Designing a nanobody against Eubacterium ribonuclease H

The target, ribonuclease H from Eubacterium (possibly one domain of it): MMEVSLYIDVSGKRIKPGKASFCYVLEYISPAGNTYTKSEIGCMEASGNRLVLSAVIRALRHLKPGCCVTIYTDLHYLESALMLGWLQEWKTDGWTRSDGKEIKNRDLWEQIEQQTKIHNLQVKYTCKSPYTAWMQNEMKNADLEIGQYKELKGQ

The starting nanobody: QLQLVESGGGLVQAGGSLRLSCTASGSTYLMGWFRQGPGKEREFVASISWSGLTTYYADSVKGRFTISRDNAKNTLYLQMNSLKSEDTAVYYCAAKVPGPPGGDKYHWGKGTRVTVSS

Computed backbone of the complex, before any changes:
């Protein structure tokens, strides 16, 4: 099983949607010790939660099936949904909350649930990763409009 | 400048165990061990992610070697069990520093010699 790391950061974590960006670094380290990466910025009108979920979905679509993916993020929302079984409870309950309302971001969570059938996903909460400073600087300097995406080159 | 200092090498009989250490002078994200045997090219042995949660091993050492790290001490370890004569080599600590992704340059230590006798 191919082991992959996914580092995610966002330019803003507002509860209400607004113009902000995500950045991810998808990283594979070969048995020979070589690193292979893919990175991207996307600018959206979105809440912080939607930014992170969108980044996860977009990054995972680059992977061949059957990867073991560790996602590094400072979003407890993602960690709880994937690690504490909330996603499966939501699916079992028809994507509704206890008050009968639809869960927020259902459209994105359904896509992530499909990815859990393809990959083994783990989430590790972290406030700082090896790429945090770089990702923040790239998002600050990208000057993107809503709906634009930019593939990043590393060193 | 990042400095890596290995220790723990020595002479050991086949079937024995040895623990290597490597102390880094600064922050690292990917750390690993490589080795170079007599007349051979340097080869990958093991690496460990910044978090310590993901480890990689060469097939020749899987099940016998365990890599670990202590980020509070900036120290990398290699526990080597069931040593064989073909494990005789100079073992090098290697590390990558935090920065842009895709940086492939490792920083290298000077190495520590491991000799496995029959």
């Amino acid at each position: 099983m191919m082991e992959v790391s996914l580092y995610i950061d966002v330019s803003g974590k507002r509860i209400k949607p607004g113009k902000a960006s995500f950045c991810y670094v998808l990283e594979y380290i070969s048995p020979a010790g070589n690193t292979y990466t893919k990175s991207e910025i996307g600018c959206m009108e979105a809440s912080g939660n939607r930014l992170v979920l969108s980044a996860v979905i977009r990054a995972l679509r680059h992977l061949k099936p059957g990867c073991c993916v560790t996602i590094y993020t400072d979003l407890h929302y993602l960690e709880s949904a994937l690690m504490l079984g909330w996603l499966q409870e939501w699916k079992t309950d028809g994507w509704t909350r206890s008050d009968g309302k639809e869960i927020k971001n259902r459209d994105l969570w359904e896509q992530i649930e499909q990815q859990t059938k393809i990959h083994n996903l783990q989430v590790k909460y972290t406030c700082k990763s090896p790429y945090t400073a770089w990702m923040q600087n790239e998002m600050k300097n990208a000057d993107l409009e809503i709906g634009q995406y930019k593939e990043l080159k590393g060193q | 400048q990042l400095q890596l200092v290995e220790s723990g090498g020595g002479l050991v009989q086949a079937g024995g165990s040895l623990r290597l250490s490597c102390t880094a002078s600064g922050s690292t994200y990917l750390m690993g061990w490589f080795r170079q045997g007599p007349g051979k090219e340097r080869e990958f042995v093991a690496s460990i992610s910044w978090s310590g949660l993901t480890t990689y091993y060469a097939d020749s050492v899987k099940g016998r070697f365990t890599i670990s790290r202590d980020n509070a001490k900036n120290t990398l370890y290699l526990q080597m069990n069931s040593l064989k004569s073909e494990d005789t080599a100079v073992y090098y600590c290697a590390a990558k520093v935090p920065g842009p992704p895709g940086g492939d340059k490792y920083h290298w230590g000077k190495g520590t010699r491991v000799t496995v006798s029959s």

Residues are numbered sequentially along each chain, not by an antibody scheme. All structures and binding effects here come from computation, and none has been observed in an experiment.

The site spans several target strands, nearby loops, a helix and the C-terminal tail. Binder Tyr29, Trp50 and Pro98 gather around target Pro130, while binder Pro100 and Pro101 meet target Trp134 and the tail. Binder Leu30, Phe44 and Tyr56 cover the target stretch from Ile29 to Gly33. Each design is made from the best design so far and compared with it, and its edits are kept only if predicted binding improves.

Design 1. Binder Thr54 only grazes target Glu3. What does Thr54Pro do? Result: Predicted binding is improved, and the edit is kept. Proline makes the same marginal contact, so contacts do not explain the gain. Its ring restricts the backbone and may steady the binder loop that carries Trp50.

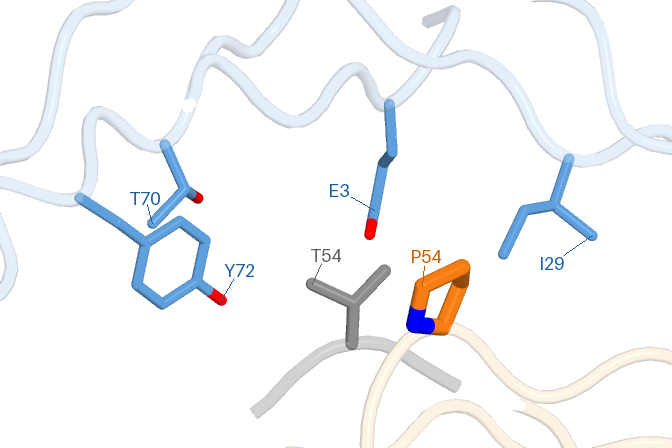
Thr54Pro near target Glu3, Ile29 and Tyr72, with the old side chain gray, the new one orange and target residues blue. These views use one predicted model apiece and draw its polar contacts as dashes; the discussion ignores those that don't recur across predictions.

Design 2. Binder Pro98 rests against target Pro130. What happens with Pro98Ile, which offers a different nonpolar shape? Result: The edit is predicted to be harmful. The binder cannot be placed reliably, so its new contacts are unknown. Proline may help shape this long loop in a way that isoleucine cannot.

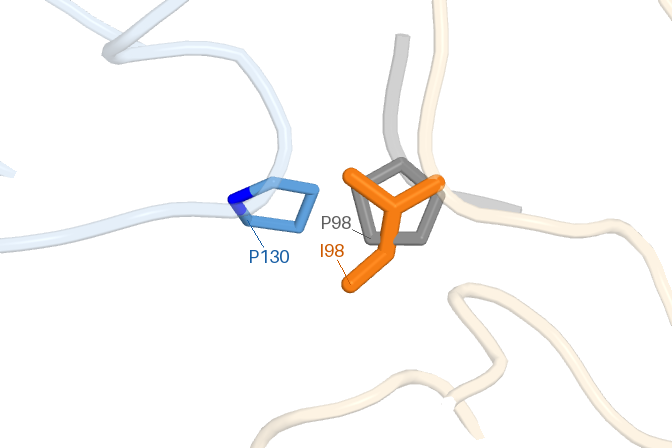
Pro98Ile beside target Pro130.

Design 3. In the best design so far, binder Tyr29 hydrogen bonds to target Glu27 and Tyr131 and lies against Pro130. Binder Trp50 hydrogen bonds to target Tyr7 and touches Tyr72, Ser129 and Pro130. How does Tyr29Gly/Trp50Arg fare? Result: Predicted binding is greatly reduced, and no dependable bound structure emerges. Removing both aromatic side chains probably strips much of the packing around target Pro130, though the share of each edit is unknown.

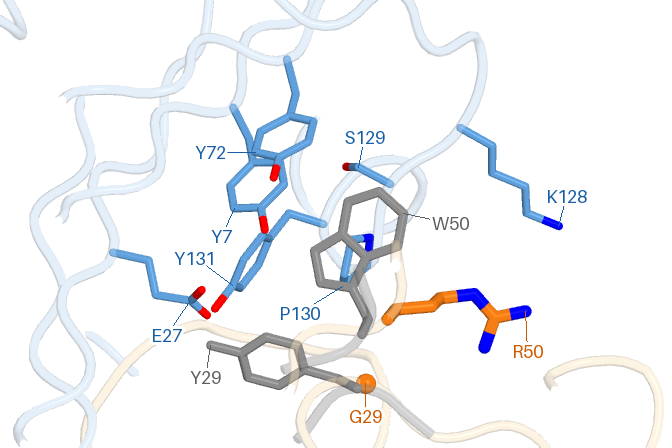
Tyr29Gly/Trp50Arg among target Tyr7, Glu27, Tyr72, Pro130 and Tyr131.

Design 4. Binder Pro101 sits among target Val25, Thr37, Tyr131, Trp134 and Gly154, and its backbone hydrogen bonds to that of Gln155. What follows from Trp50Val/Pro101Leu, which also replaces the ring beside target Tyr7 and Tyr72? Result: The pair is predicted to be very harmful. The bound arrangement is uncertain. Valine is probably too short to cover tryptophan's surface, and leucine may fit poorly where the compact proline sits.

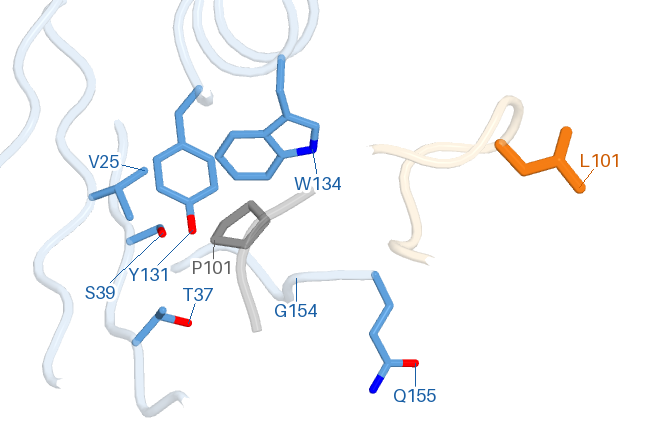
Pro101Leu, overlaid on the earlier design's pose, with target Val25, Thr37, Tyr131 and Trp134.

Design 5. Binder Tyr29 links target Glu27 and Tyr131, while binder Pro54 just brushes target Glu3. What is the effect of Tyr29Arg/Pro54His? Result: Predicted binding is reduced. Arginine could in principle pair with the glutamate, but there is no trustworthy structure to show it. Losing either the aromatic ring or proline's stiffness could be responsible.

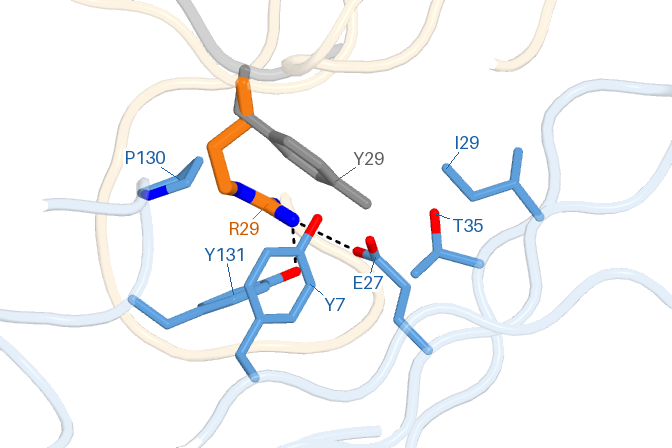
Tyr29Arg with target Glu27, Pro130 and Tyr131.

Design 6. Binder Tyr29 and Pro101 both touch target Tyr131, the former also reaching Glu27 and the latter Trp134. How does Tyr29Ile/Pro101Ile compare? Result: It is predicted to be harmful, and the new contacts cannot be assigned. Isoleucine has neither tyrosine's hydroxyl nor proline's backbone constraint, which suggests that hydrophobic bulk alone is insufficient in at least one of these places.

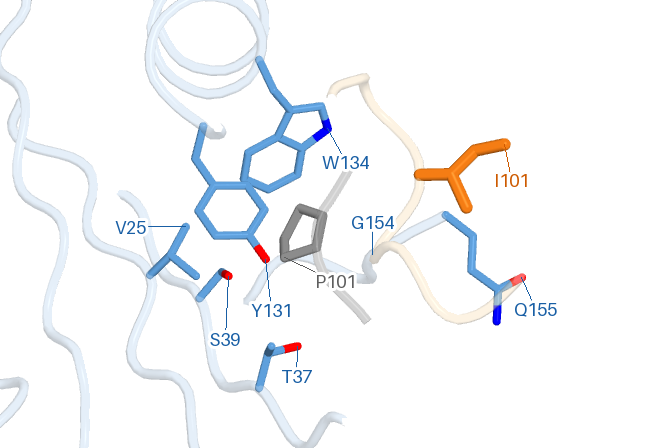
Pro101Ile, overlaid on the earlier design's pose, with target Val25, Tyr131, Trp134 and Gln155.

Design 7. Binder Leu30 leans on target Ile29, as binder Pro98 does on target Pro130. What happens when Leu30Asp/Pro98Lys puts a charge at each position? Result: Predicted binding is reduced, with the binder's placement left in doubt. Charged groups are costly to pull out of water, and neither nonpolar target side chain offers compensation. Simply losing Pro98 may also matter, as in design 2.

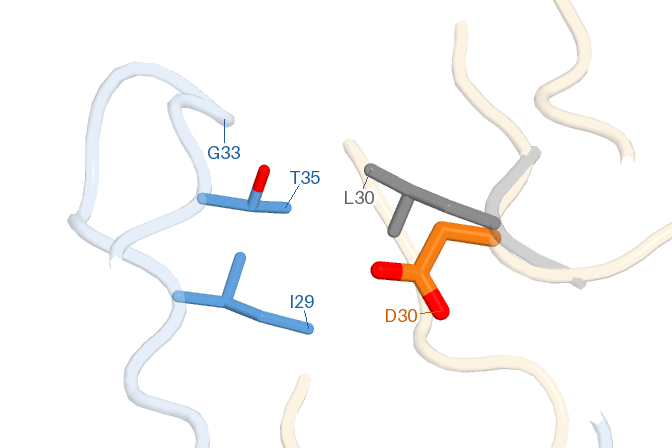
Leu30Asp, overlaid on the earlier design's pose, with target Ile29, Gly33 and Thr35.

Design 8. What does Tyr29Arg do alone, replacing the tyrosine that contacts target Glu27, Pro130 and Tyr131? Result: The edit is predicted to be harmful. Arg29 forms a salt bridge with target Glu27, still hydrogen bonds to Tyr131, and lies against Pro130 and Tyr131. Elsewhere, binder Leu30, Ser51 and Lys96 gain contacts, but binder Phe44 leaves target Pro31 and Ala32, and binder Tyr106 loses its bond to target Gly33. Tyrosine's flat ring may seat the whole binder better than a flexible charge partner does.

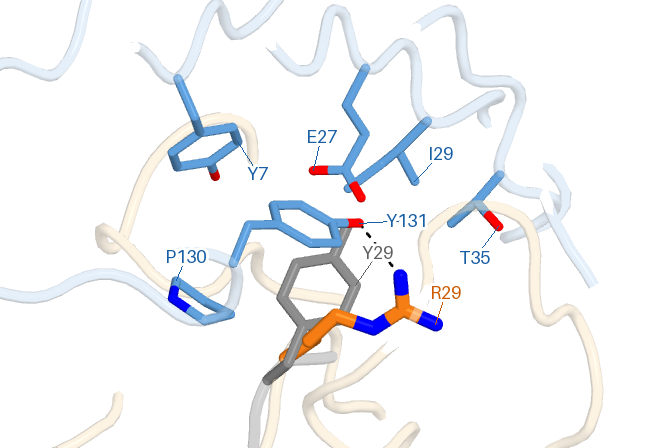
Tyr29Arg with target Tyr7, Glu27, Pro130 and Tyr131.

Design 9. Binder Tyr56 touches target Ile29, and binder Tyr106 hydrogen bonds to the backbone of target Gly33. What comes of Tyr56Arg/Tyr106Thr? Result: Predicted binding is sharply reduced, and the complex is too uncertain to read. A charge may be unwelcome beside target Ile29, and threonine may be too short to reach Gly33. The two effects cannot be separated.

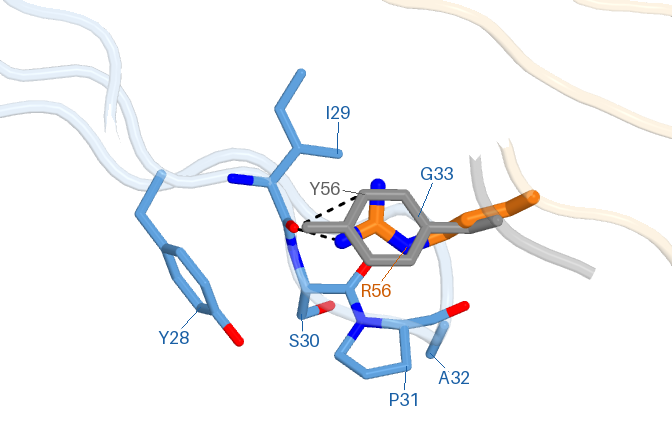
Tyr56Arg beside target Ile29, Ser30 and Pro31.

Design 10. Binder Trp50 spans target Tyr7, Tyr72, Ser129 and Pro130, and binder Tyr56 meets target Ile29. How does Trp50Tyr/Tyr56Met fare? Result: These edits are predicted to be very harmful, and they yield no reliable docked arrangement. Tyrosine is aromatic but may not reproduce tryptophan's breadth or hydrogen bond geometry. The flexible methionine could also contribute.

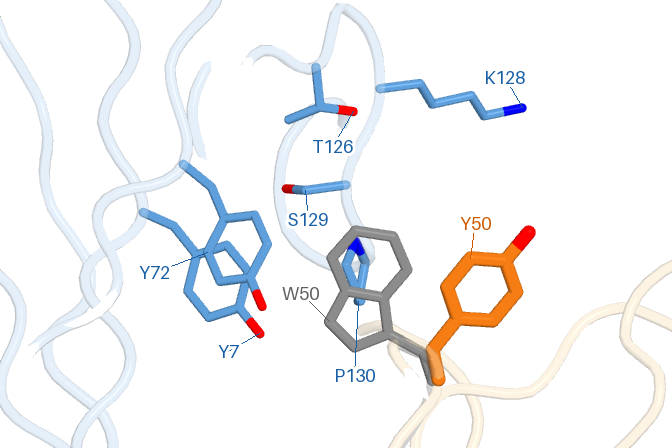
Trp50Tyr, overlaid on the earlier design's pose, with target Tyr7, Tyr72 and Pro130.

Design 11. Binder Tyr29 hydrogen bonds to target Glu27 and Tyr131, and binder Tyr106 to target Gly33. What does Tyr29Met/Tyr106Asn do? Result: Predicted binding is greatly reduced. Where the new side chains lie is unclear. Methionine cannot replace a hydroxyl's bonds and asparagine has less reach than tyrosine, so both attachment points may be weakened.

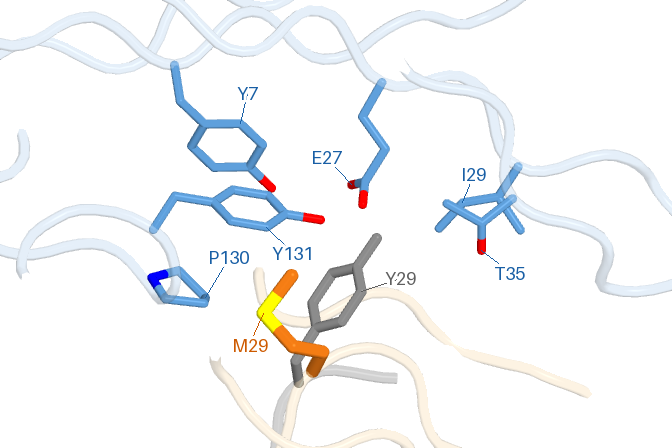
Tyr29Met with target Glu27, Pro130 and Tyr131.

Design 12. Binder Thr55 has no consistent contact with the target, while binder Pro100 lies against target Trp134 and Gln155. What is the effect of Thr55Ile/Pro100Arg? Result: The pair is predicted to be helpful, and both edits carry forward. Arg100 stays against target Trp134 and hydrogen bonds to the backbone of Lys153. Ile55 makes no lasting contact, though binder Ser51 now touches target Tyr72 and binder Pro54 touches target Ile29. Arginine plausibly helps by covering the ring while reaching the tail, but an indirect effect of Ile55 is also possible.

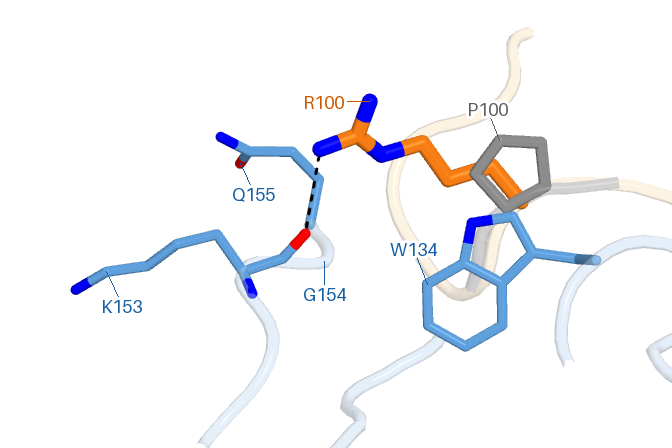
Pro100Arg with target Trp134, Lys153, Gly154 and Gln155.

Design 13. Binder Gly103 scarcely reaches target Gln155, and binder Tyr106 still bonds to the backbone of target Gly33. How does Gly103Ser/Tyr106Trp compare? Result: Predicted binding is improved, making this the best design so far. The backbone of Ser103 hydrogen bonds to target Thr35, and Trp106 rests on target Gly33. The tyrosine's hydrogen bond thus seems replaceable, perhaps because a broad ring can lie close against glycine. Either edit could supply the gain.

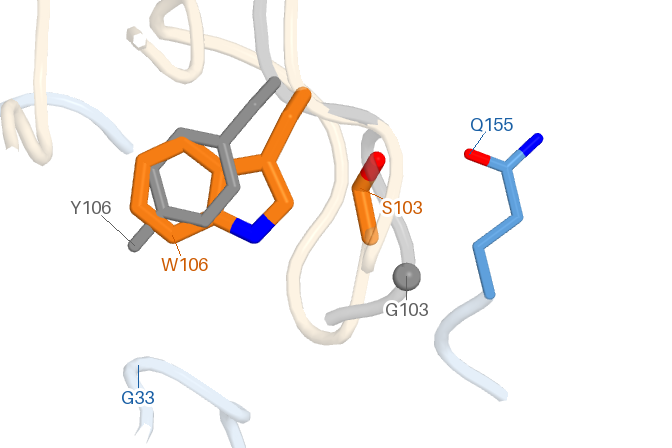
Gly103Ser/Tyr106Trp with target Gly33 and Gln155.

Design 14. Binder Ser47 lightly touches target Pro31, and binder Gly102 skims target Thr35, Thr37, Tyr131 and Gln155. What happens when Ser47Arg/Gly102Ala enlarges both? Result: The pair is predicted to be harmful. Arg47 hydrogen bonds to the target backbone from Ile29 to Pro31, and Ala102 meets target Thr37 and Gly154. However, binder Tyr29 loses its bond to target Tyr131 while gaining packing against Glu27, and target Ile29 loses its packing with binder Pro54 and its bond with binder Tyr56. The added bulk may displace interactions worth more than those it creates.

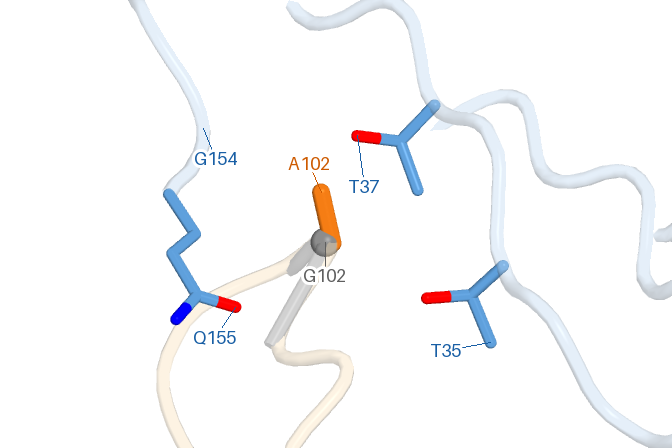
Gly102Ala with target Thr35, Thr37, Gly154 and Gln155.

Design 15. Binder Tyr56 now lies along target Ile29, Ser30 and Pro31 and hydrogen bonds to the Ile29 backbone. What does Tyr56Val do? Result: Predicted binding is improved, and the edit is kept. Val56 touches only target Ile29. Binder Phe44 gains contact with target Gly33, and binder Lys96 moves its hydrogen bond from target Gly33 to Thr35, while binder Leu30 and Pro54 lose some packing. A compact nonpolar side chain may be enough for Ile29 and may let its neighbors settle more comfortably.

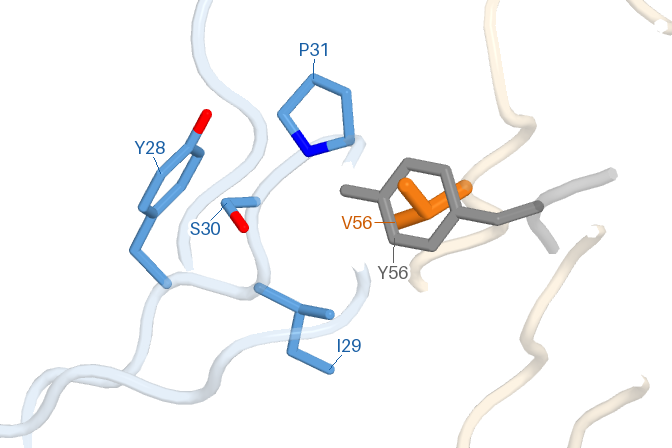
Tyr56Val beside target Tyr28, Ile29, Ser30 and Pro31.

Design 16. Binder Pro54 is at the fringe of target Glu3, Ser5 and Ile29. Binder Arg100 covers target Trp134 and bonds to the backbones of Lys153 and Gln155. What follows from Pro54Gly/Arg100Lys? Result: The pair is predicted to be very harmful. Lys100 keeps the Trp134 contact but not the bonds to the tail, and Gly54 has no stable contact. Binder Trp50 also loses its bond to target Tyr7, and binder Val56 leaves target Ile29. Glycine may loosen its loop, and lysine may be a poor substitute for arginine's forked hydrogen bond donor group.

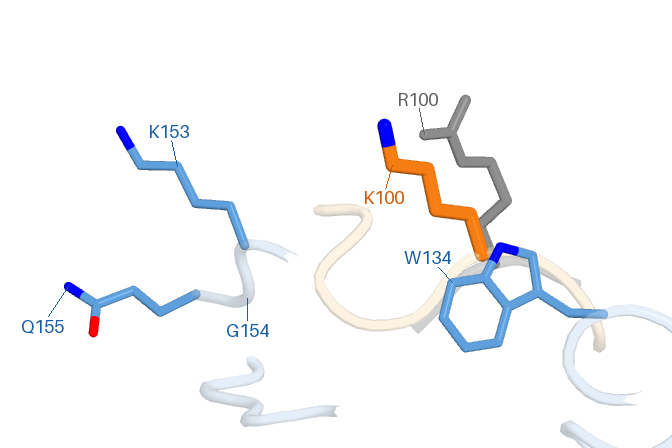
Arg100Lys with target Trp134, Lys153, Gly154 and Gln155.

Design 17. Binder Tyr29 still contacts target Glu27, Pro130 and Tyr131, and binder Trp50 meets target Tyr7, Tyr72, Thr126, Ser129 and Pro130. How does Tyr29Gly/Trp50Arg fare in the present background? Result: Predicted binding is again greatly reduced, with no credible bound structure. The gains elsewhere apparently cannot make up for losing this aromatic pair.

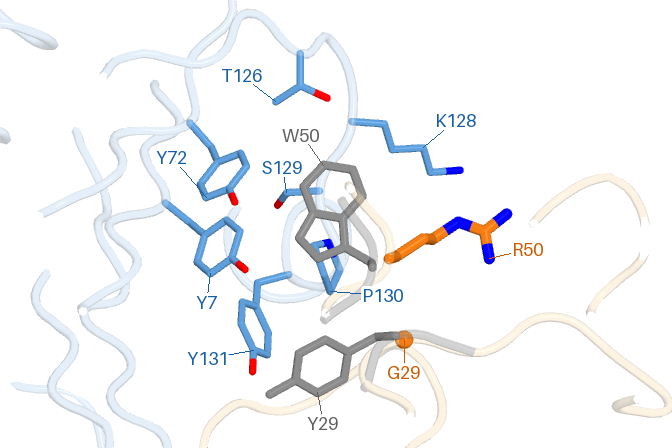
Tyr29Gly/Trp50Arg among target Tyr7, Tyr72, Thr126, Pro130 and Tyr131.

The best design overall is design 15, carrying Thr54Pro/Thr55Ile/Tyr56Val/Pro100Arg/Gly103Ser/Tyr106Trp. Its predicted binding is greatly improved over the start, and its interface is modelled with confidence.

Its sequence: QLQLVESGGGLVQAGGSLRLSCTASGSTYLMGWFRQGPGKEREFVASISWSGLPIVYADSVKGRFTISRDNAKNTLYLQMNSLKSEDTAVYYCAAKVPGRPGSDKWHWGKGTRVTVSS

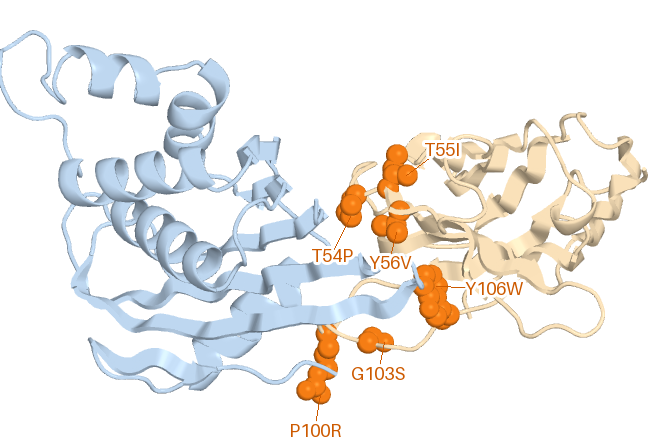
The final complex, with the target pale blue, the binder pale orange and side chains that differ from the start as orange spheres.

What does this target want from a binder? The predictions favor rings around target Pro130: binder Tyr29 bonding to target Glu27 and Tyr131, binder Trp50 bonding to target Tyr7, and binder Pro98 alongside. Single edits support Tyr29 and Pro98. The case for Trp50, and for a compact Pro101 among target Val25, Thr37, Tyr131 and Trp134, rests on contacts and paired edits.

Around this core, the predictions favor nonpolar binder residues, Leu30 and a small Val56, against target Ile29, with binder Phe44 on the adjoining loop and proline at binder position 54. Binder Ser51 and Lys96 supply hydrogen bonds to target Tyr72 and Thr35, respectively. Binder Arg100, reaching from target Trp134 to the tail backbone, is favored together with Ile55. Binder Ser103 and Trp106 are likewise favored as a pair, although neither is among the final model's main contacts.

The predictions argue against removing the core rings, and more tentatively against putting charges at binder positions 30, 56 and 98, or glycine at 54 together with lysine at 100. They also caution against judging an edit by its new contacts alone, since a salt bridge or extra hydrogen bonds can accompany reduced predicted binding when other parts of the interface shift.